# Tuning a minibinder against an esterase, change by change

The target was an esterase, an enzyme that hydrolyses esters, and the chain used may be a single domain of it. The binding site lay along a β-strand, flanked by loops and a helix.

Target sequence: MPEVTIERTVEWYDTDAAGHQHHSVILRWAEAAEAELLRQHDVAWLFGRTPRVRHEVDYRSRLWFGEVCKTRFWVDRFGRTSLTFAFEVHGQNGLVANGSVVVVHAEPDQDKATPWPDEVVAALGGRS

Starting minibinder, 84 residues: MKILRITVFSERANPNGFPFELVLNFPLEEDIRDDLRGILSQVEPDDGELRVTVEGPDGRTFTMTSEELDELLDRIIAAQRALR

Computed backbone of the complex, before any changes:
């Protein structure tokens, strides 16, 4: 299945006044990894055509300012009208967070999920 | 207050009108903090209404609006300070 890993460092603006991570940084890193995956497979034109319907995160440990983290992000399930991505965030002391993102295929003016175009199936669906 | 799971739901979270559900699981025992407000402020549903469900370690759940949760957090933080 398609997979990407991105690297990010916890910045001062990713933490609160007590030095703890903002939980939203995990969401932002997952979004960045999704964008990179789509770019690597030449389907970045999908941006704006994949409304997000579910995001789940398990927070396993805290992040601290200056910690270097890797977000591994992959296609977990390729459905006819939906995609489930999974991700893991690893810091210096192991697993920080893991979770999933579910998107559906819909053009900007559509209110229902529609089948993925053949080009997307070929690029991301590698196993049918 | 210790929290195991927070579920944030919006019936119409994007221009297309699909519902969106965000589930945050905290398998480590963590106290609620202002950090949760930061998460709610980063969720940007197109039609604006959020429903928040909080589940504690004893299995009890509470469902509220984001505004009601904000008020609850203020009371919890104030109570925690009074116990110190």
């Amino acid at each position: 299945m398609p997979e990407v890993t991105i690297e990010r460092t916890v910045e001062w603006y990713d933490t609160d006044a007590a030095g703890h991570q903002h939980h939203s940084v995990i969401l932002r890193w997952a979004e960045a990894a999704e964008a990179e995956l789509l770019r690597q497979h030449d389907v970045a034109w999908l941006f704006g055509r994949t409304p997000r319907v579910r995001h789940e995160v398990d927070y396993r440990s805290r992040l601290w300012f200056g910690e270097v983290c890797k977000t591994r992000f992959w296609v977990d399930r390729f459905g006819r009208t939906s995609l489930t991505f999974a991700f893991e965030v690893h810091g210096q002391n192991g697993l920080v967070a893991n979770g999933s993102v579910v998107v559906v295929h819909a053009e900007p003016d559509q209110d229902k999920a529609t089948p993925w175009p053949d080009e997307v199936v070929a690029a991301l669906g590698g196993r049918s | 207050m210790k929290i195991l799971r927070i579920t944030v739901f919006s019936e119409r979270a994007n221009p297309n009108g699909f519902p969106f559900e965000l589930v945050l699981n905290f398998p480590l025992e963590e106290d609620i903090r202002d950090d949760l407000r930061g998460i709610l402020s980063q969720v940007e549903p197109d039609d604006g209404e959020l429903r928040v469900t909080v589940e504690g370690p004893d299995g009890r759940t509470f469902t509220m609006t984001s505004e009601e949760l904000d008020e609850l957090l203020d009371r919890i933080i104030a109570a925690q300070r009074a116990l110190r």

The binder's second strand paired with the target strand, with E21, V23 and N25 making backbone hydrogen bonds along target residues V53 to Y59. At one end, a binder loop carrying N16 and F18 met the target around P51 and V104 to A113. Alongside, the binder's first helix lay against target H23 and S24.

All structures and binding outcomes here are model predictions, and experiments might show otherwise. Each mutant was built on and compared with the best design so far, called the reference, which was initially the starting minibinder.

## P19D

Binder P19, in the loop before the pairing strand, only grazed target R52 and V53. With P19D, predicted binding came out far weaker than for the reference. The model could not place the mutant reliably. Proline restricts the backbone, so it may have mattered more for loop shape than for direct contact.

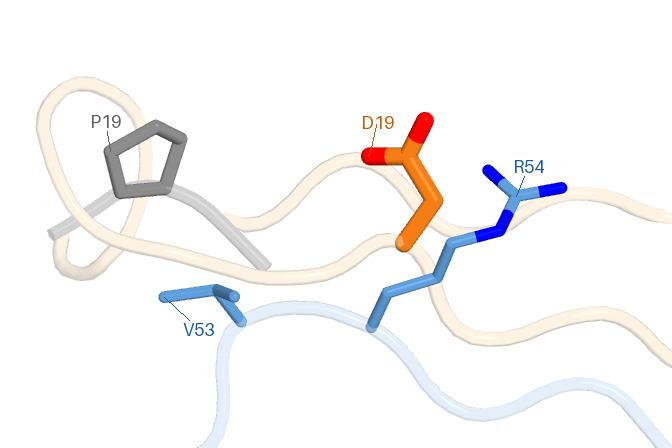
P19D overlaid on the reference pose, with the old side chain gray, the new one orange, and target V53 and R54 blue. The close-ups each come from a single predicted structure, whose polar contacts are dashed; the description keeps to bonds found in a majority of the models.

## F18K

Binder loop residue F18 nestled among target P51, V53, V104, A106 and D111 to A113. From what the model said, F18K likely diminished binding greatly. No dependable pose emerged. This pocket is largely nonpolar, and burying lysine's charge there was probably costly.

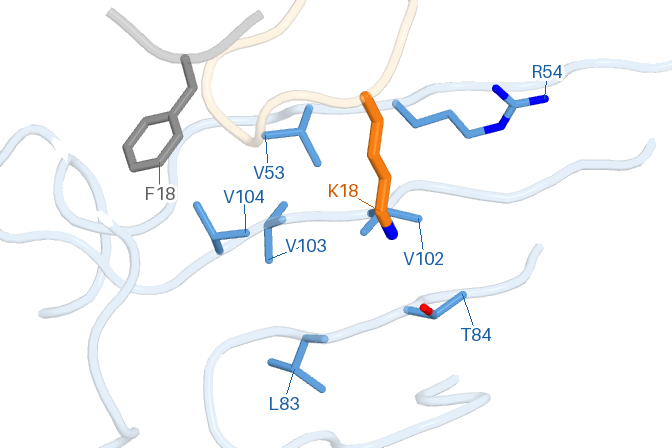
F18K overlaid on the reference pose, near target V53, R54 and V104.

## F20L/D47A

Binder F20, on the pairing strand, lay across target R52 to H55, while loop residue D47 had no lasting target contact. With F20L/D47A in place, the binder appeared to fall far short of the reference in the prediction. L20 reached only R52 and V53, and binder N16 lost its hydrogen bonds to target E107 and Q110, though some contacts formed elsewhere. The smaller side chain may have loosened this end of the interface, but neither change was tested alone.

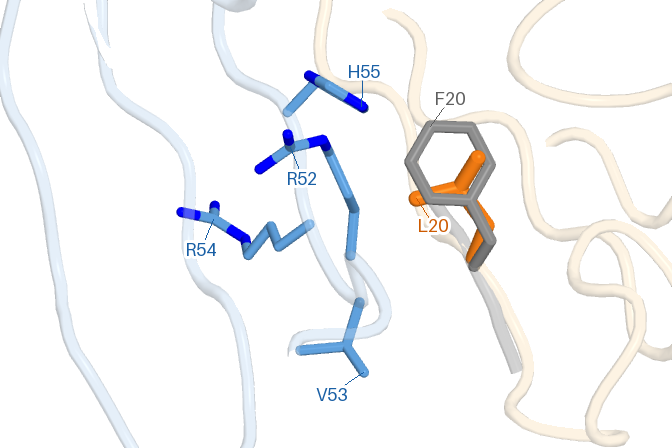
F20L beside target R52, V53, R54 and H55.

## Q42M

Binder Q42, in the first helix, rested against target S24. Relative to the reference, Q42M was predicted to bind far worse. Its position on the target was uncertain. Methionine lacks glutamine's hydrogen-bonding amide and may have suited this polar spot poorly.

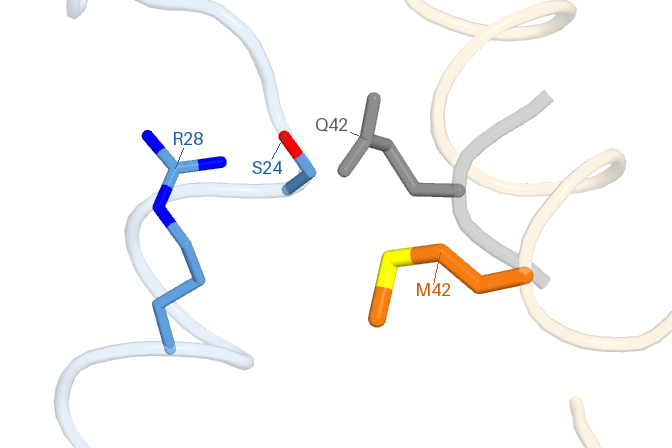
Q42M overlaid on the reference pose, near target S24 and R28.

## F20L/E44F

This mutant changed binder F20, which covered target R52 to H55, and E44, a loop residue without steady target contact. With F20L/E44F, computed binding came out much weaker than for the reference. There was no trustworthy complex to show which change was responsible.

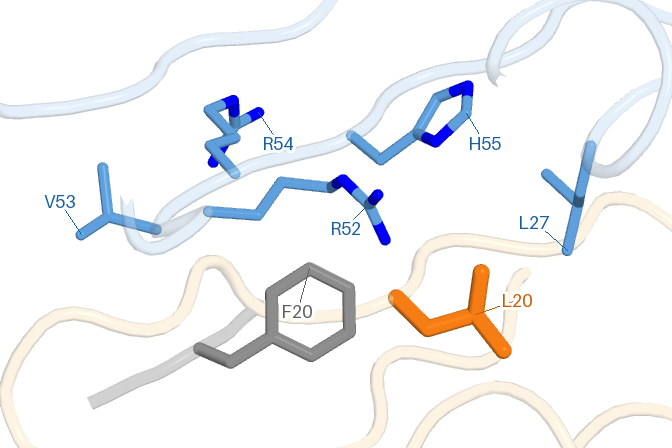
F20L overlaid on the reference pose, near target L27 and R52 to H55.

## N16P/V23I

Binder N16 hydrogen-bonded to the backbone of target E107, P108 and Q110. On the binder's strand, V23 paired with target H55 and V57 and touched E56. According to the model, N16P/V23I likely reduced binding sharply. No clear binding mode was found. Proline cannot reproduce asparagine's side-chain hydrogen bonds, although the bulkier isoleucine may also have contributed.

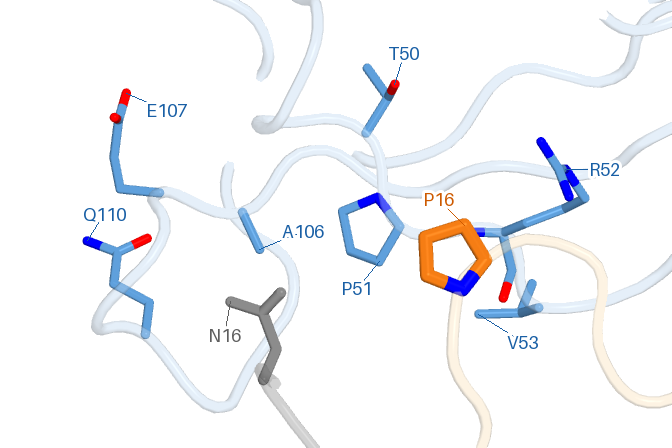
N16P overlaid on the reference pose, near target P51, A106, E107 and Q110.

## Q42M/R75Q

Binder Q42, next to target S24, was changed along with R75, a second-helix residue that did not engage the target. With Q42M/R75Q in place, the modelled binder appeared to trail the reference by a wide margin. Its placement was unreliable, as with Q42M alone, so R75Q offered no evident rescue.

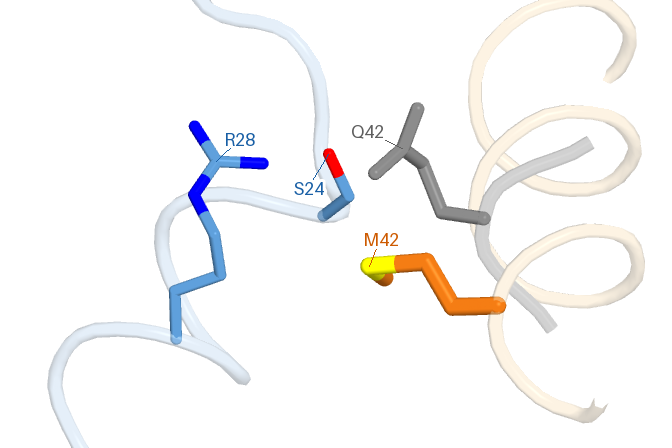
Q42M beside target S24 and R28.

## F18Q/R33Y

Binder F18 filled the pocket around target P51 and V104. In the binder's first helix, R33 hydrogen-bonded to target H20 and sat near the like charge of target R62. Relative to the reference, F18Q/R33Y was predicted to bind about the same, and it was not kept.

Q18 still touched P51 and V104 and added a hydrogen bond to the backbone of target D111, while Y33 made no steady contact. The new bond, or relief of charge repulsion, may have offset the lost aromatic packing.

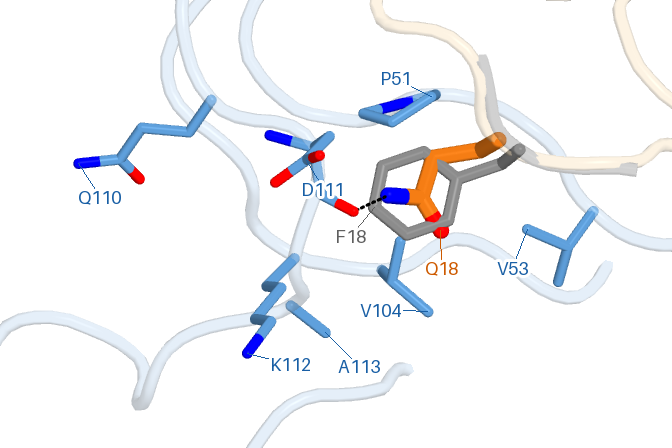
F18Q among target P51, V53, V104 and D111.

## F18I/I39T

Binder F18 occupied its pocket, and I39, in the first helix, leaned on target H23. With F18I/I39T, predicted binding came out far below that of the reference. The model settled on no convincing pose. Branched isoleucine may have fitted the pocket badly, or threonine may have weakened the helix contact.

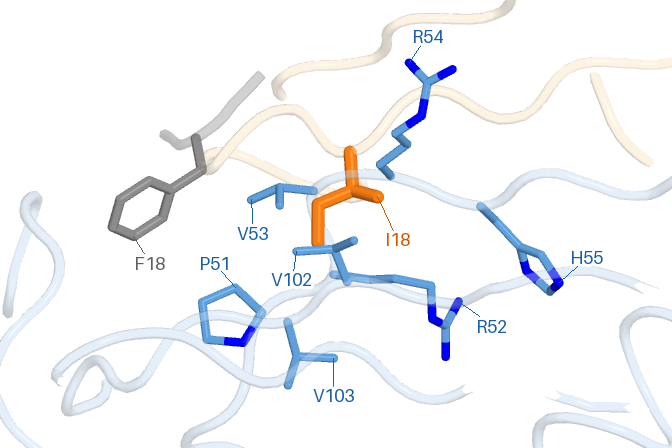
F18I overlaid on the reference pose, near target P51, V53 and V102.

## E21D

Binder E21 paired through its backbone with target V53 and H55 and formed a salt bridge with R54. By the model's account, E21D likely weakened binding severely. The arrangement of the complex was left in doubt. Aspartate keeps the charge but is shorter and less suited to strands, so both salt bridge and pairing may have suffered.

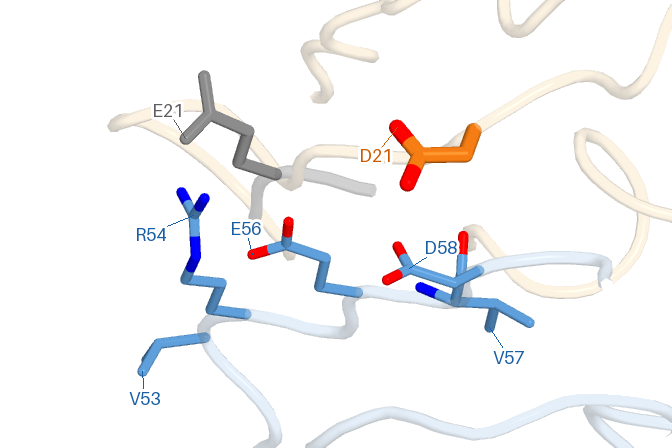
E21D overlaid on the reference pose, near target V53, R54 and E56.

## F18W

This change enlarged binder F18, the ring lodged between target P51, V104 and A113. With F18W in place, the binder was predicted to underperform the reference heavily. It could not be positioned with confidence. Tryptophan may have been too bulky for the pocket, despite being aromatic.

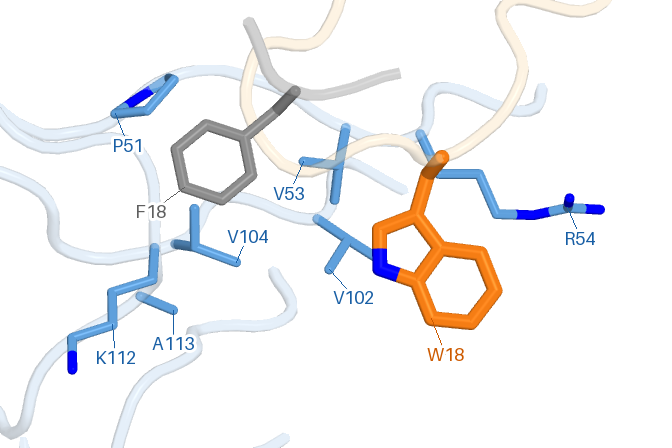
F18W overlaid on the reference pose, near target P51, V53, V104 and A113.

## F20L/V43S

Binder F20 lay along target R52 to H55, whereas V43, in the first helix, had no persistent target contact. Relative to the reference, F20L/V43S was computed to bind much worse. No reliable pose was available to explain this. Both changes removed nonpolar bulk, which might have disturbed the binder's own packing.

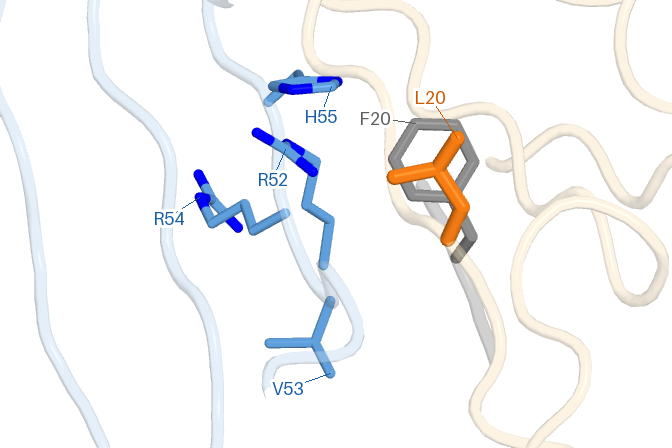
F20L beside target R52 to H55.

## L69N

Binder L69, in the second helix, made no steady contact with the target. With L69N, predicted binding came out far stronger than for the reference, and this mutant became the new reference.

N69 did not engage the target either. Elsewhere, binder R5 gained a salt bridge to target E56 while approaching the like-charged R54, and binder D35 gained one to target R62. Some contacts disappeared, including that of binder L24 with target V57. The change may have shifted how the binder sat, but the contacts did not explain so large an effect.

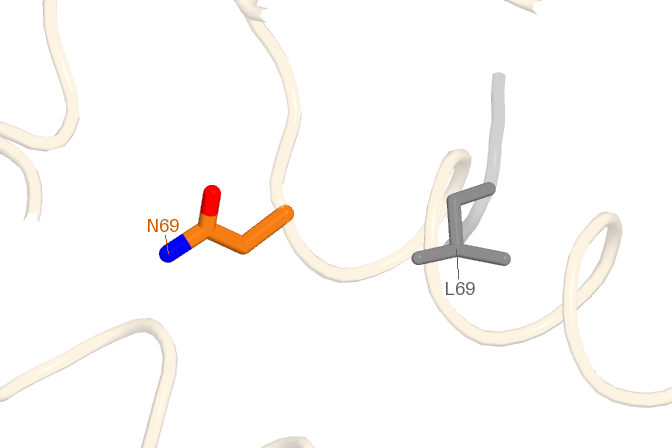
L69N with the earlier binder overlaid on the new pose and no target residue close enough to draw.

## F20L/E44F with L69N

This pair was now tried on the reference carrying L69N. Binder F20 still covered target R52 to H55, and E44 still lacked a steady partner. From what the model said, F20L/E44F likely enhanced binding, and both changes joined the reference.

L20 touched R52, V53 and R54, while F44 stayed out of the interface. Binder N14 gained contact with target P51 and a hydrogen bond to the R52 backbone, and binder L24 regained target V57. Neither change could be credited alone. The same pair had fared far worse without L69N, so its predicted effect depended on the rest of the binder.

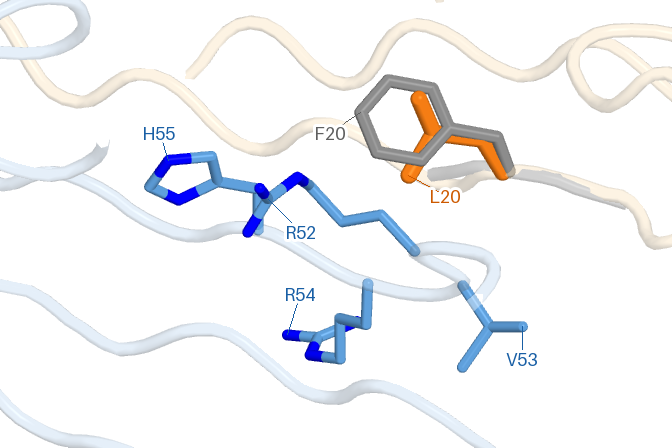
F20L next to target R52, V53, R54 and H55.

## L20V

Binder L20 rested on target R52, V53 and R54. With L20V in place, the binder appeared to match the reference in predicted binding, and leucine stayed. V20 touched only V53, while binder N16 picked up target P51 and binder V43 picked up H55. These contacts, and valine's preference for strands, may have balanced the losses.

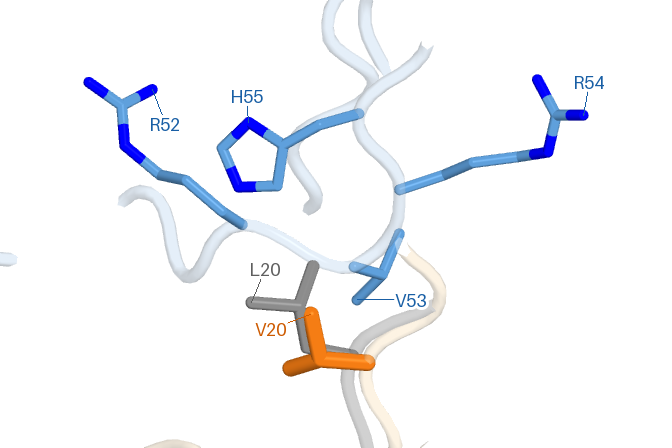
L20V beside target R52 to H55.

## N16F

Binder N16 held the target loop through hydrogen bonds to the backbone of E107, P108 and Q110. Relative to the reference, N16F probably bound about the same in the model, and it was not adopted. F16 lay against target G48, P51 and A106 to P108, so nonpolar packing apparently stood in for hydrogen bonding.

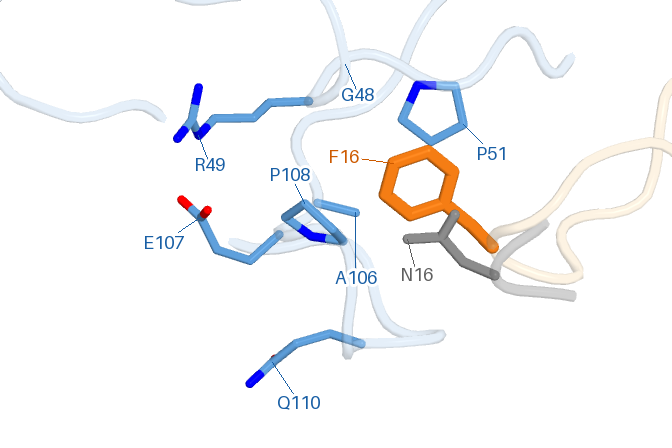
N16F among target G48, P51, A106, E107 and P108.

## L20D

This change put a negative charge at binder L20, which lay against target R52 to R54. With L20D, modelled binding came out far weaker than for the reference. The binder took a different pose, with D20 touching target R80 and hydrogen-bonding to its backbone. Despite the nearby arginines, the original site seemed to need a nonpolar residue suited to a strand.

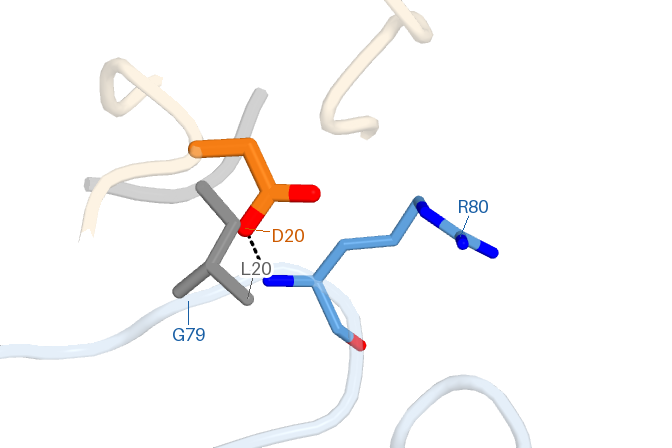
L20D near target G79 and R80, with the earlier binder overlaid on the new pose.

## N14Y/L24F

Binder loop residue N14 touched target P51 and bonded to the R52 backbone, while strand residue L24 sat on target V57 and Y59. The model indicated that N14Y/L24F likely diminished binding greatly.

Y14 reached target P51, V53, V104 and D111, the pocket used by binder F18, and F24 exchanged V57 for target H23. Binder L20 and L22 lost their packing against target R54 and H55, respectively. Either larger ring may have pushed the paired strands out of their close fit.

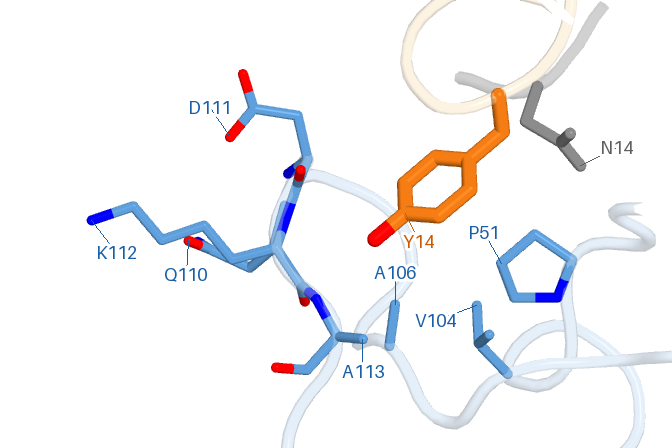
N14Y near target P51, V104, D111 and K112, with the earlier binder overlaid on the new pose.

## L24D

Binder L24, against target V57 and Y59, was here changed alone. Relative to the reference, L24D was expected to bind far worse. The model gave no credible placement. Aspartate probably sacrificed packing while pressing a charge against a nonpolar patch.

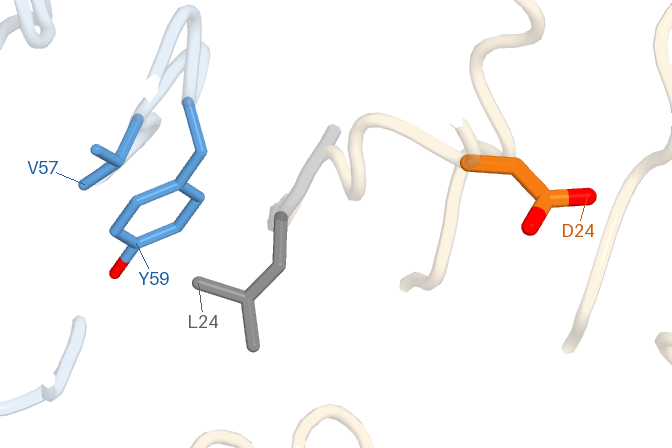
L24D overlaid on the reference pose, near target V57 and Y59.

## What this target wants from a binder

The best design overall carried F20L/E44F/L69N. It was predicted to bind far better than the starting minibinder, with a confidently modelled interface.

Final sequence: MKILRITVFSERANPNGFPLELVLNFPLEEDIRDDLRGILSQVFPDDGELRVTVEGPDGRTFTMTSEENDELLDRIIAAQRALR

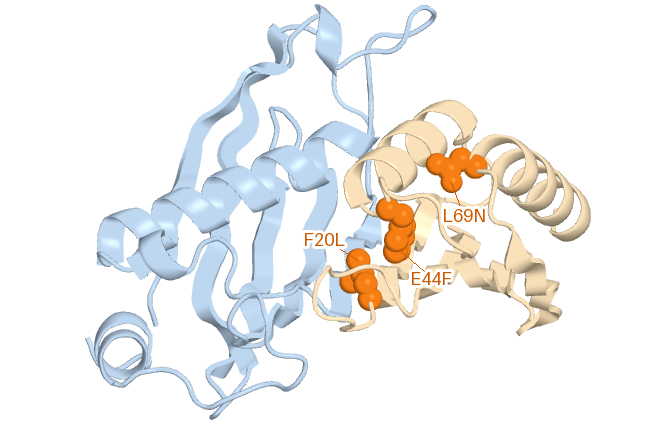
The final complex, with the target pale blue, the binder pale orange and the side chains that differ from the start as orange spheres.

The predictions favored a binder strand paired with target V53 to Y59 through positions 21, 23 and 25. Along it, they favored glutamate at 21 to reach target R54, leucine at 24 against V57 and Y59, and a nonpolar side chain at 20, where leucine and valine served about equally in the final background.

In the binder loop, the predictions supported proline at 19 and phenylalanine at 18, with glutamine at 18 tolerated alongside R33Y. Position 16 accepted either hydrogen-bonding asparagine or packing by phenylalanine. Facing the target helix, glutamine was preferred to methionine at binder position 42.

The predictions argued against aspartate at 19, 20, 21 or 24, and against lysine or tryptophan at 18. Outside the interface they strongly favored asparagine at 69, and only in its presence did they favor F20L/E44F, so a change rejected in one background can be worth trying again in another.